# Reshaping a nanobody against a bacterial DUF1801 protein

Our target is a bacterial protein containing a DUF1801 domain, and our binder is a nanobody.

Here is the target sequence: MGVREEISKIPKLKNIGLALIDYIESLYPGIIFELKTKRWVPSENFVTFTVQHARAQNIVISLRGNPKEFLEFEELPLREGMGYGAYTECTLERANQLPALAMHVRKAYELYSEGSTRDKKHPKITEI

And here is the starting nanobody: EVQLVESGGGLVQAGGSLRLSCVASGINLSGHVLAWYRQPPGNERDWVATIVDEYTLYADSVKGRFTVSRDNAKNTLYLQMNSLEPEDTATYYCWDVVSNIWGQGTLVTVSS

Modelled complex:
Amino acid sequence: MGVREEISKIPKLKNIGLALIDYIESLYPGIIFELKTKRWVPSENFVTFTVQHARAQNIVISLRGNPKEFLEFEELPLREGMGYGAYTECTLERANQLPALAMHVRKAYELYSEGSTRDKKHPKITEI
Amino acid sequence: EVQLVESGGGLVQAGGSLRLSCVASGINLSGHVLAWYRQPPGNERDWVATIVDEYTLYADSVKGRFTVSRDNAKNTLYLQMNSLEPEDTATYYCWDVVSNIWGQGTLVTVSS
């Protein structure tokens, strides 16, 4: 079972979830998602997904970067993730969140790319 | 004052085409993340298309039929809608994510 198949188990999020995966693949062609426990982890580790299709019917998103790096929107609240400000979390539950989340994924990829070509000062998302 | 104003909606027969425009004033849209949403009668607002830099994203129901684009010189976002179906009937809204401003909407009615 792949990440797209698991996302598709949440009908209200299928369209936006698949579009988000397509966008991530456009940022890094050939990126591969692996399921580690309950998290989908890409080979370029700037974003992870926990698909909760059984009860909650949402997707928990973890992004490389401190919450202060991201514009905050009322419809997509951000919270501090693990790593003392190294990661940001949000929850994808509604269709109107996709464009803001795509903007955040772009920012997370930029931060990841800067870290991967210079001194690495923050652990990768999978190390939390 | 920052405004987004949609235009181009109307009544069209199934199989027809329309081009929606969203013109911004008071801000420069260059580099912004922009989106089209639609609200069918009696339903919630639903995502249609997004443009991030040069990359375009589409809801499955509109892929291959709709094209989002922008013209930075005219400060305008477009939605070209082809092969329209009655299920495309909705009020269409543009959204500038960066400024968090929505337009007022333009009604598209597709008759069979």

Numbering runs sequentially along each chain, with no antibody scheme. Every structure and binding effect I describe is a computational prediction rather than a measurement.

The site is mostly helical, spanning the target's Asn15 to Ser26 and Ala95 to Arg106, with Phe73 on a nearby loop. The nanobody meets it with all three CDR loops and with framework residues such as Tyr37 and Trp47. At each step, a script makes substitutions in the current lead, our best design so far.

## V52I

Here's my read on V52I: probably no real difference in predicted affinity. The binder's Val52, in CDR2, rests against the target's Tyr23 and Arg106. Isoleucine keeps both and reaches Ala102, but the binder's Tyr55 loses its hydrogen bond to the target's Asp22 backbone. Perhaps those changes cancel. We keep the starting design.

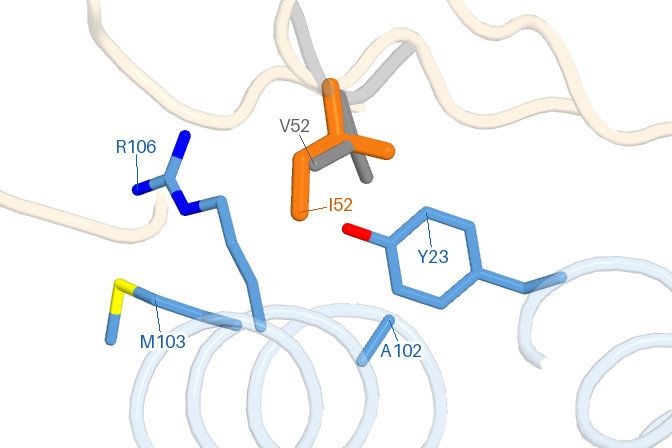
V52I beside the target's Tyr23, Ala102, Met103 and Arg106, with the old side chain gray, the new one orange and target residues blue. In every panel, a dashed line is a polar contact in that particular model; a bond that most other predictions lack is treated as absent in the text.

## G31T and A35I

The form carrying G31T and A35I, both in CDR1, is predicted to grip the target far less tightly. Gly31 only grazes the target's Arg106, while Ala35 sits against its Pro99. With both enlarged, no reliable pose emerges. Crowding is plausible, but we can't blame either substitution alone. Neither stays.

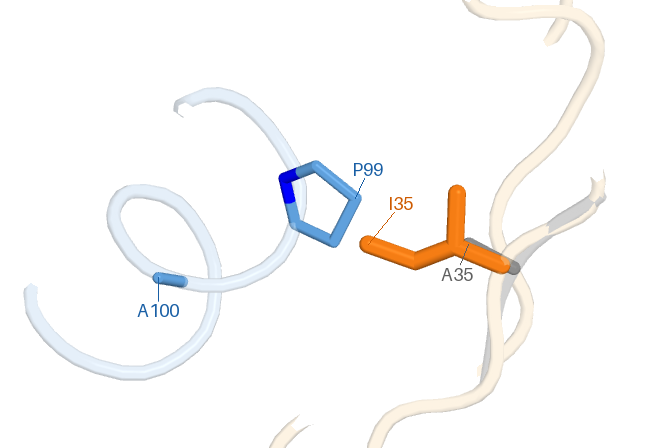
A35I laid onto the earlier pose, by the target's Pro99 and Ala100.

## N28T and Y55F

With N28T and Y55F, the modelled binder engages the target more strongly than the current lead does. Position 28, in CDR1, makes no lasting contact either way. In CDR2, Phe55 gives up tyrosine's hydrogen bond to the target's Asp22 backbone, but lies against Asp22 as well as Tyr23 and Ser26. The binder's Leu57 also lets go of Tyr23. These contacts don't clearly explain the gain. Both substitutions go forward.

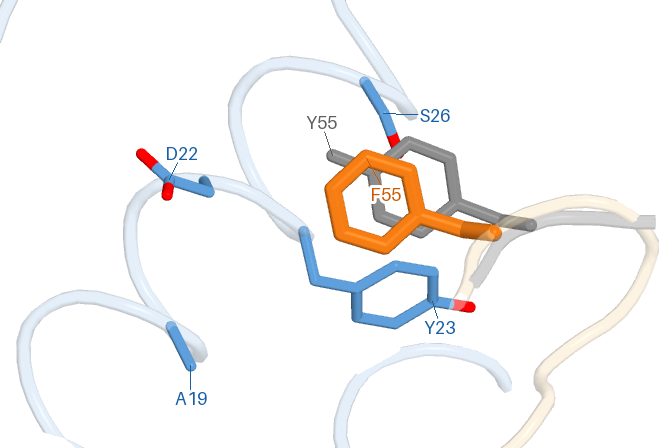
Y55F with the target's Ala19, Asp22, Tyr23 and Ser26.

## D53R

Relative to the current lead, D53R is predicted to favor complex formation. Asp53, in CDR2, forms a salt bridge with the target's Arg106. Reverse the charge and the pose shifts: Arg53 pairs with the target's Asp22 and touches Ser26. The binder's Val33 trades the target's Met103 for Tyr23 and Ala102.

Presumably the new pairing and packing outweigh the costs, which include the binder's Glu44 approaching the target's similarly charged Glu74. We carry Arg53 forward.

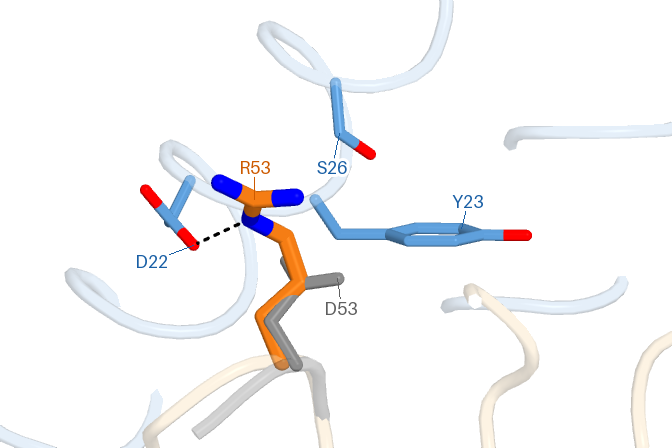
D53R near the target's Asp22, Tyr23 and Ser26, with the old binder laid onto the new pose.

## F55Y and V98S

My read on F55Y with V98S is that predicted affinity probably changes little. In this pose, either ring at position 55 lies on the target's Leu18, Ala19 and Asp22, and the restored hydroxyl finds no hydrogen bond there. In CDR3, Val98 leans on the target's Arg106, whereas serine merely brushes Arg106 and Tyr23. The current lead stands.

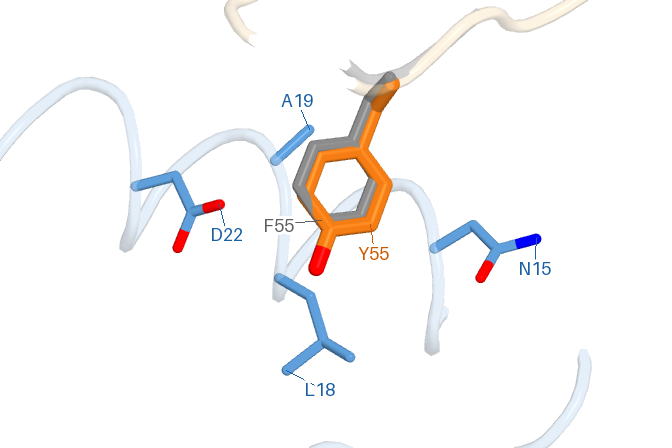
F55Y with the target's Asn15, Leu18, Ala19 and Asp22.

## R53W and N100R

The R53W and N100R form has a much weaker predicted grip. The pose shifts, and Trp53, unable to form arginine's salt bridge with the target's Asp22, lands on its Lys124 and Ile125. In CDR3, Asn100 touches the target's Met103; Arg100 instead meets Phe73 and hydrogen-bonds to the Glu72 backbone. These new contacts apparently can't replace the old arrangement, so we drop the pair.

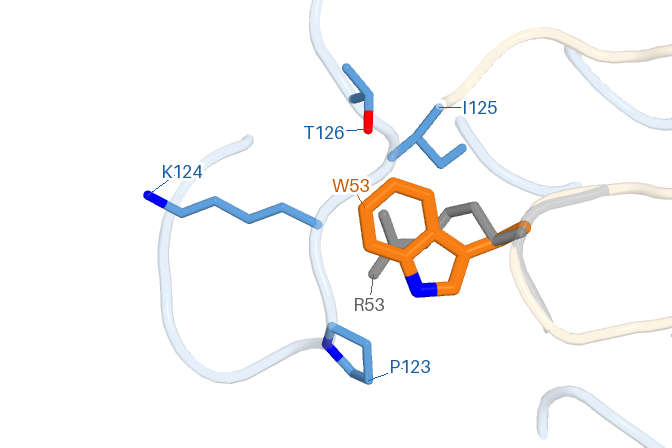
R53W near the target's Pro123, Lys124, Ile125 and Thr126, with the old binder laid onto the new pose.

## V33T

The V33T variant is expected to engage the target far more weakly than the current lead. Val33, in CDR1, nestles against the target's Tyr23 and Ala102. Threonine is similar in shape, but swaps a methyl for a hydroxyl. It ends up on Pro99 and Met103 in a shifted pose, and the binder's Arg53 loses its salt bridge. I infer that this spot prefers a nonpolar side chain. Valine stays.

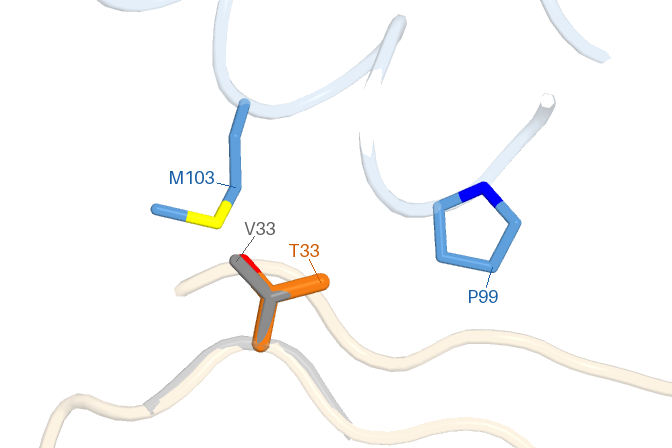
V33T by the target's Pro99 and Met103, with the old binder laid onto the new pose.

## A35Y and R53S

Against the current lead, A35Y with R53S seems, in the prediction, to strongly disfavor complex formation. No dependable pose emerges. Serine can't reproduce Arg53's salt bridge to the target's Asp22, and tyrosine adds a large ring where Ala35 just skims the target's Pro99. Either could be responsible, and neither is kept.

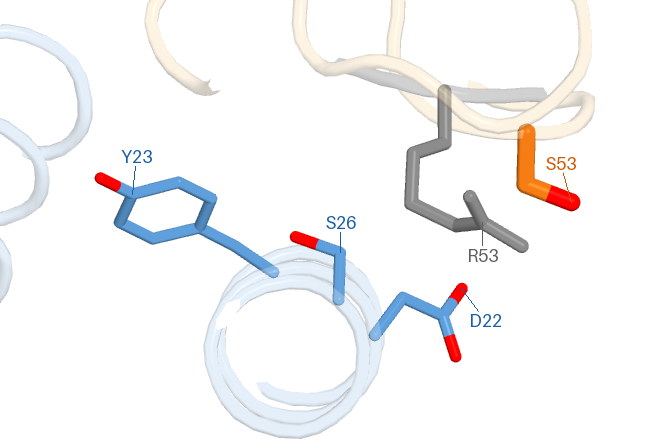
R53S with the target's Asp22, Tyr23 and Ser26.

## R53I and N100L

Here's how I read R53I with N100L: probably a loss in predicted affinity. Ile53 still touches the target's Asp22, but loses the salt bridge and the contact with Ser26. Leu100 rests on the target's Met103 just as asparagine does. The missing charge pair is my suspect, though it isn't tested alone. We keep the current lead.

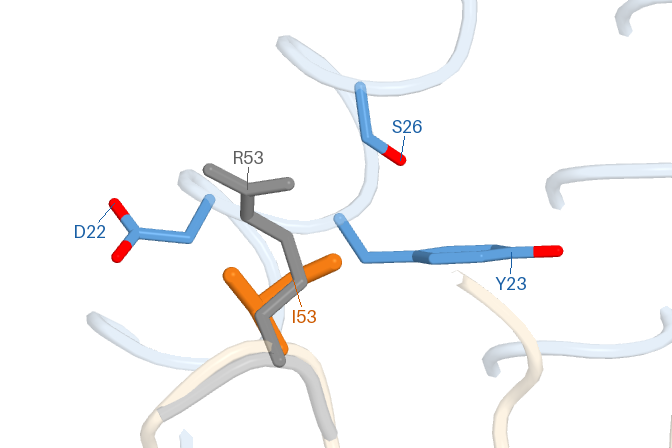
R53I with the target's Asp22, Tyr23 and Ser26.

## L57P and N100D

The form with L57P and N100D is computed to hold the target less tightly. Leu57, in CDR2, touches the target's Asn15, Ile16 and Leu98; proline no longer reaches Asn15. Asp100 keeps the contact with the target's Met103, but the binder's Arg53 loses its salt bridge. Proline's constrained backbone may disturb CDR2, though the added charge could also matter. Both are discarded.

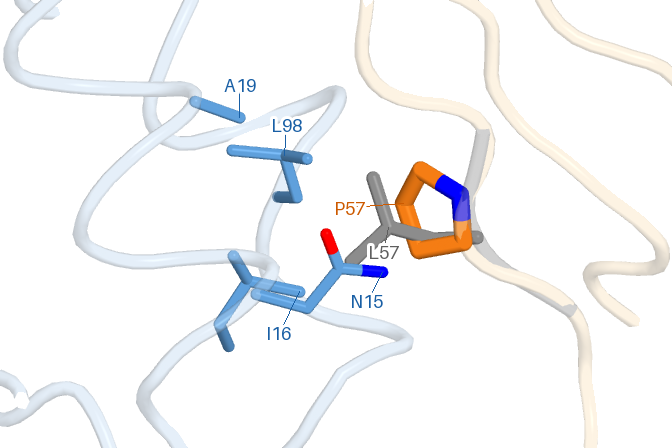
L57P with the target's Asn15, Ile16, Ala19 and Leu98.

## R53D and L57F

The variant with R53D and L57F engages the target more strongly than the current lead, by prediction. The pose shifts, Asp53 pairs with the target's Arg106 again, and the binder's Glu44 leaves the target's Glu74. Phe57 trades leucine's contacts with Asn15 and Ile16 for a largely hydrophobic patch of the target: Ala19, Leu20, Tyr23, Leu98 and Ala102.

Notice that this design differs from the one we had before D53R only by L57F. That lets us credit the phenylalanine, probably for filling this patch. It becomes the current lead.

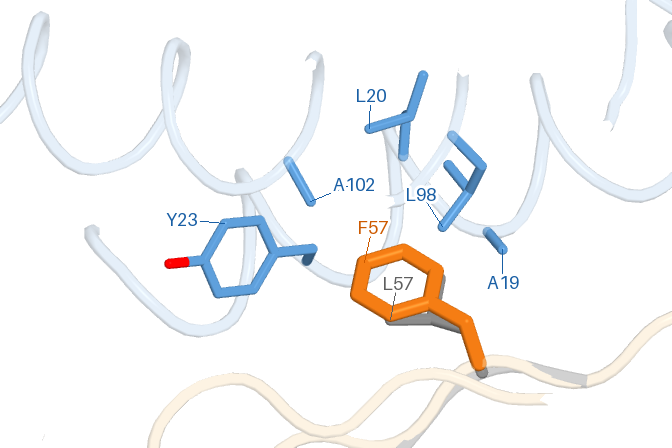
L57F among the target's Ala19, Leu20, Tyr23, Leu98 and Ala102, with the old binder laid onto the new pose.

## G31N and V97R

Compared with the current lead, G31N with V97R is predicted to make complex formation much less favorable. Position 31 keeps its backbone hydrogen bond to the target's Arg106. In CDR3, Val97 sits against the target's Phe73, Pro99 and Met103. Arginine exchanges Met103 for Ala100 and gains a salt bridge to Glu75, while the framework's Tyr37 and Arg45 lose contacts with the target's Asn96. A long, charged residue may fit poorly here, although Asn31 could contribute. We keep neither.

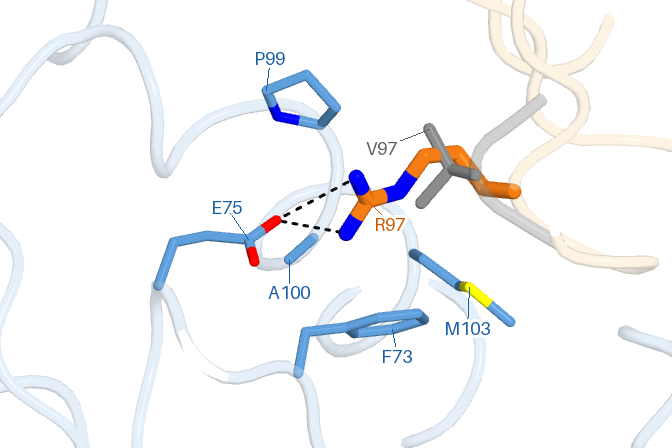
V97R with the target's Phe73, Glu75, Pro99, Ala100 and Met103.

## T50Y and F57Y

My read on T50Y with F57Y is probably a large drop in predicted affinity. There is no trustworthy pose to inspect. Thr50, in CDR2, lies against the target's Leu98 and Pro99, where tyrosine may be too bulky. Tyr57 would bring a hydroxyl into the hydrophobic patch. We can't separate these effects, and the current lead stays.

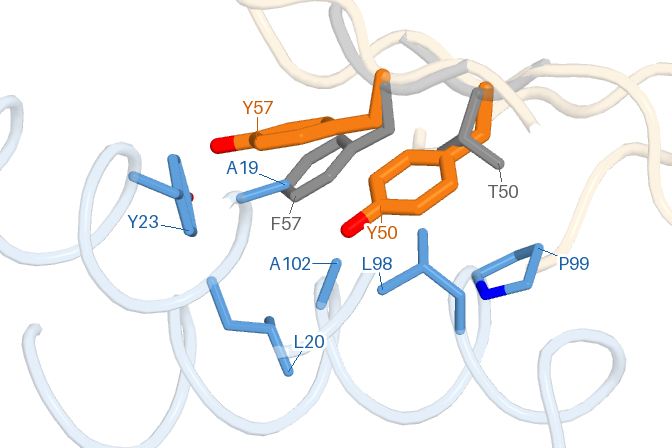
F57Y and T50Y laid onto the earlier pose, by the target's Ala19, Leu20, Tyr23, Leu98, Pro99 and Ala102.

## F57E

The F57E form grips the target far less tightly in the model. Glutamate retains the target's Ala19 and Leu98 but loses Leu20, Tyr23 and Ala102. The binder's Trp47, Thr50 and Phe55 also shed contacts. The likely problem is a carboxylate pulled away from water onto a greasy surface, with no compensating charge. Phenylalanine stays.

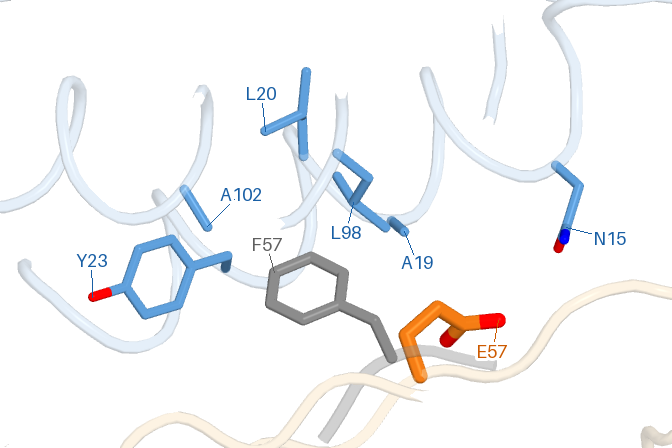
F57E with the target's Asn15, Ala19, Leu20, Tyr23, Leu98 and Ala102.

## F57M and V98S

The F57M and V98S variant is predicted to engage the target about as strongly as the current lead. Ser98, like valine, only skims the target's Leu71 and Met103, and now Arg106 too. Met57 keeps just Ala19 and Leu98, the same target residues that glutamate keeps. That contrast suggests glutamate's charge matters more than its lost packing. The current lead is unchanged.

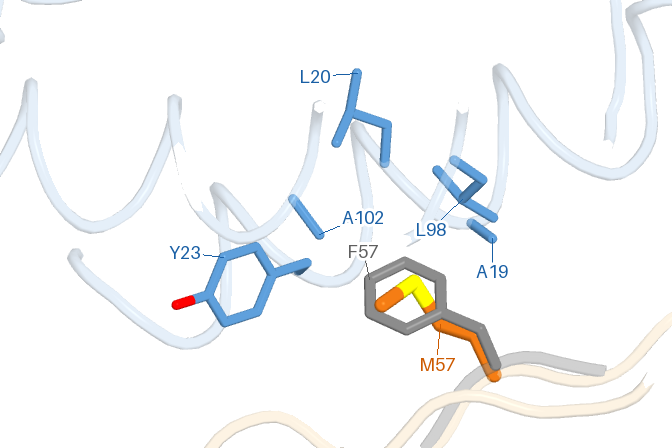
F57M with the target's Ala19, Leu20, Tyr23, Leu98 and Ala102.

## T28S and V98T

Relative to the current lead, T28S with V98T seems to leave predicted complex formation essentially unaffected. Position 28 still has no steady partner. Thr98 brushes the target's Leu71 and Met103, as valine does, plus Arg106. Both positions look peripheral, which would explain their tolerance. We adopt neither substitution.

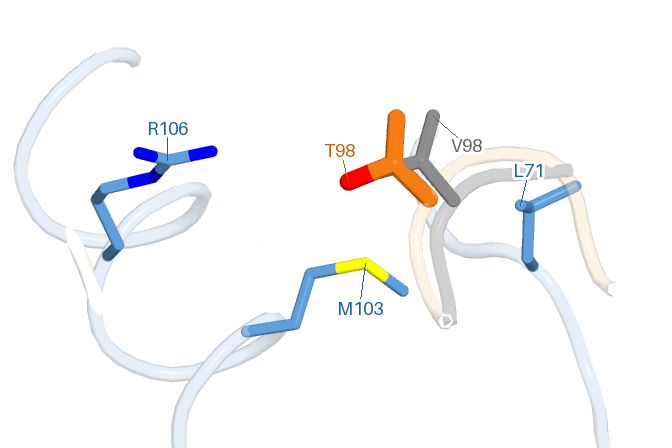
V98T with the target's Leu71, Met103 and Arg106.

## What this target wants from a binder

Our best design is the one from the R53D and L57F step. It differs from the start by N28T, Y55F and L57F, has a confidently modelled interface, and is predicted to bind far better.

Here is its sequence: EVQLVESGGGLVQAGGSLRLSCVASGITLSGHVLAWYRQPPGNERDWVATIVDEFTFYADSVKGRFTVSRDNAKNTLYLQMNSLEPEDTATYYCWDVVSNIWGQGTLVTVSS

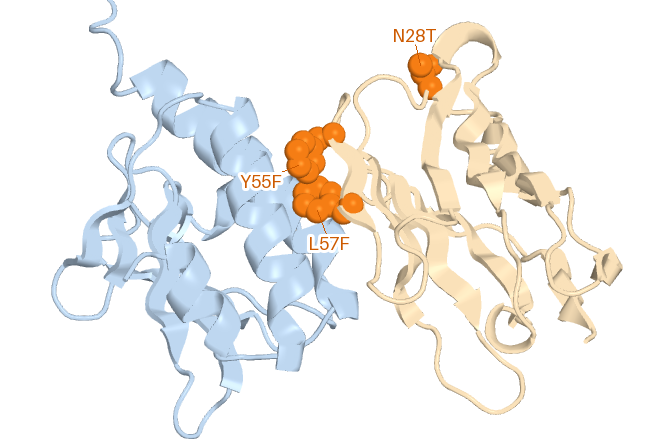
The final complex, with the target pale blue, the binder pale orange and side chains that differ from the start as orange spheres.

The predictions favor a hydrophobic residue at binder position 57, facing the target's Ala19, Leu20, Tyr23, Leu98 and Ala102. Phenylalanine beats leucine, and methionine looks comparable to phenylalanine when paired with V98S. They also favor a charge at binder position 53 matched to the pose: aspartate for the target's Arg106 here, or arginine for Asp22 in the shifted arrangement.

Around these, the favored design keeps an aromatic ring at position 55, compact Ala35 and Thr50 against the target's Pro99, and nonpolar Val33 and Val97 against its Met103. The framework contributes too, with Tyr37, Arg45 and Trp47 hydrogen-bonding to the target's Asn96. Binder positions 28 and 98 tolerate the small residues tried.

The predictions argue against glutamate at binder position 57 and, at least in the Arg53 design, threonine at 33. More tentatively, since these come only in pairs, they discourage bulk at 35 or 50, proline at 57, arginine at 97 and an uncharged residue at 53.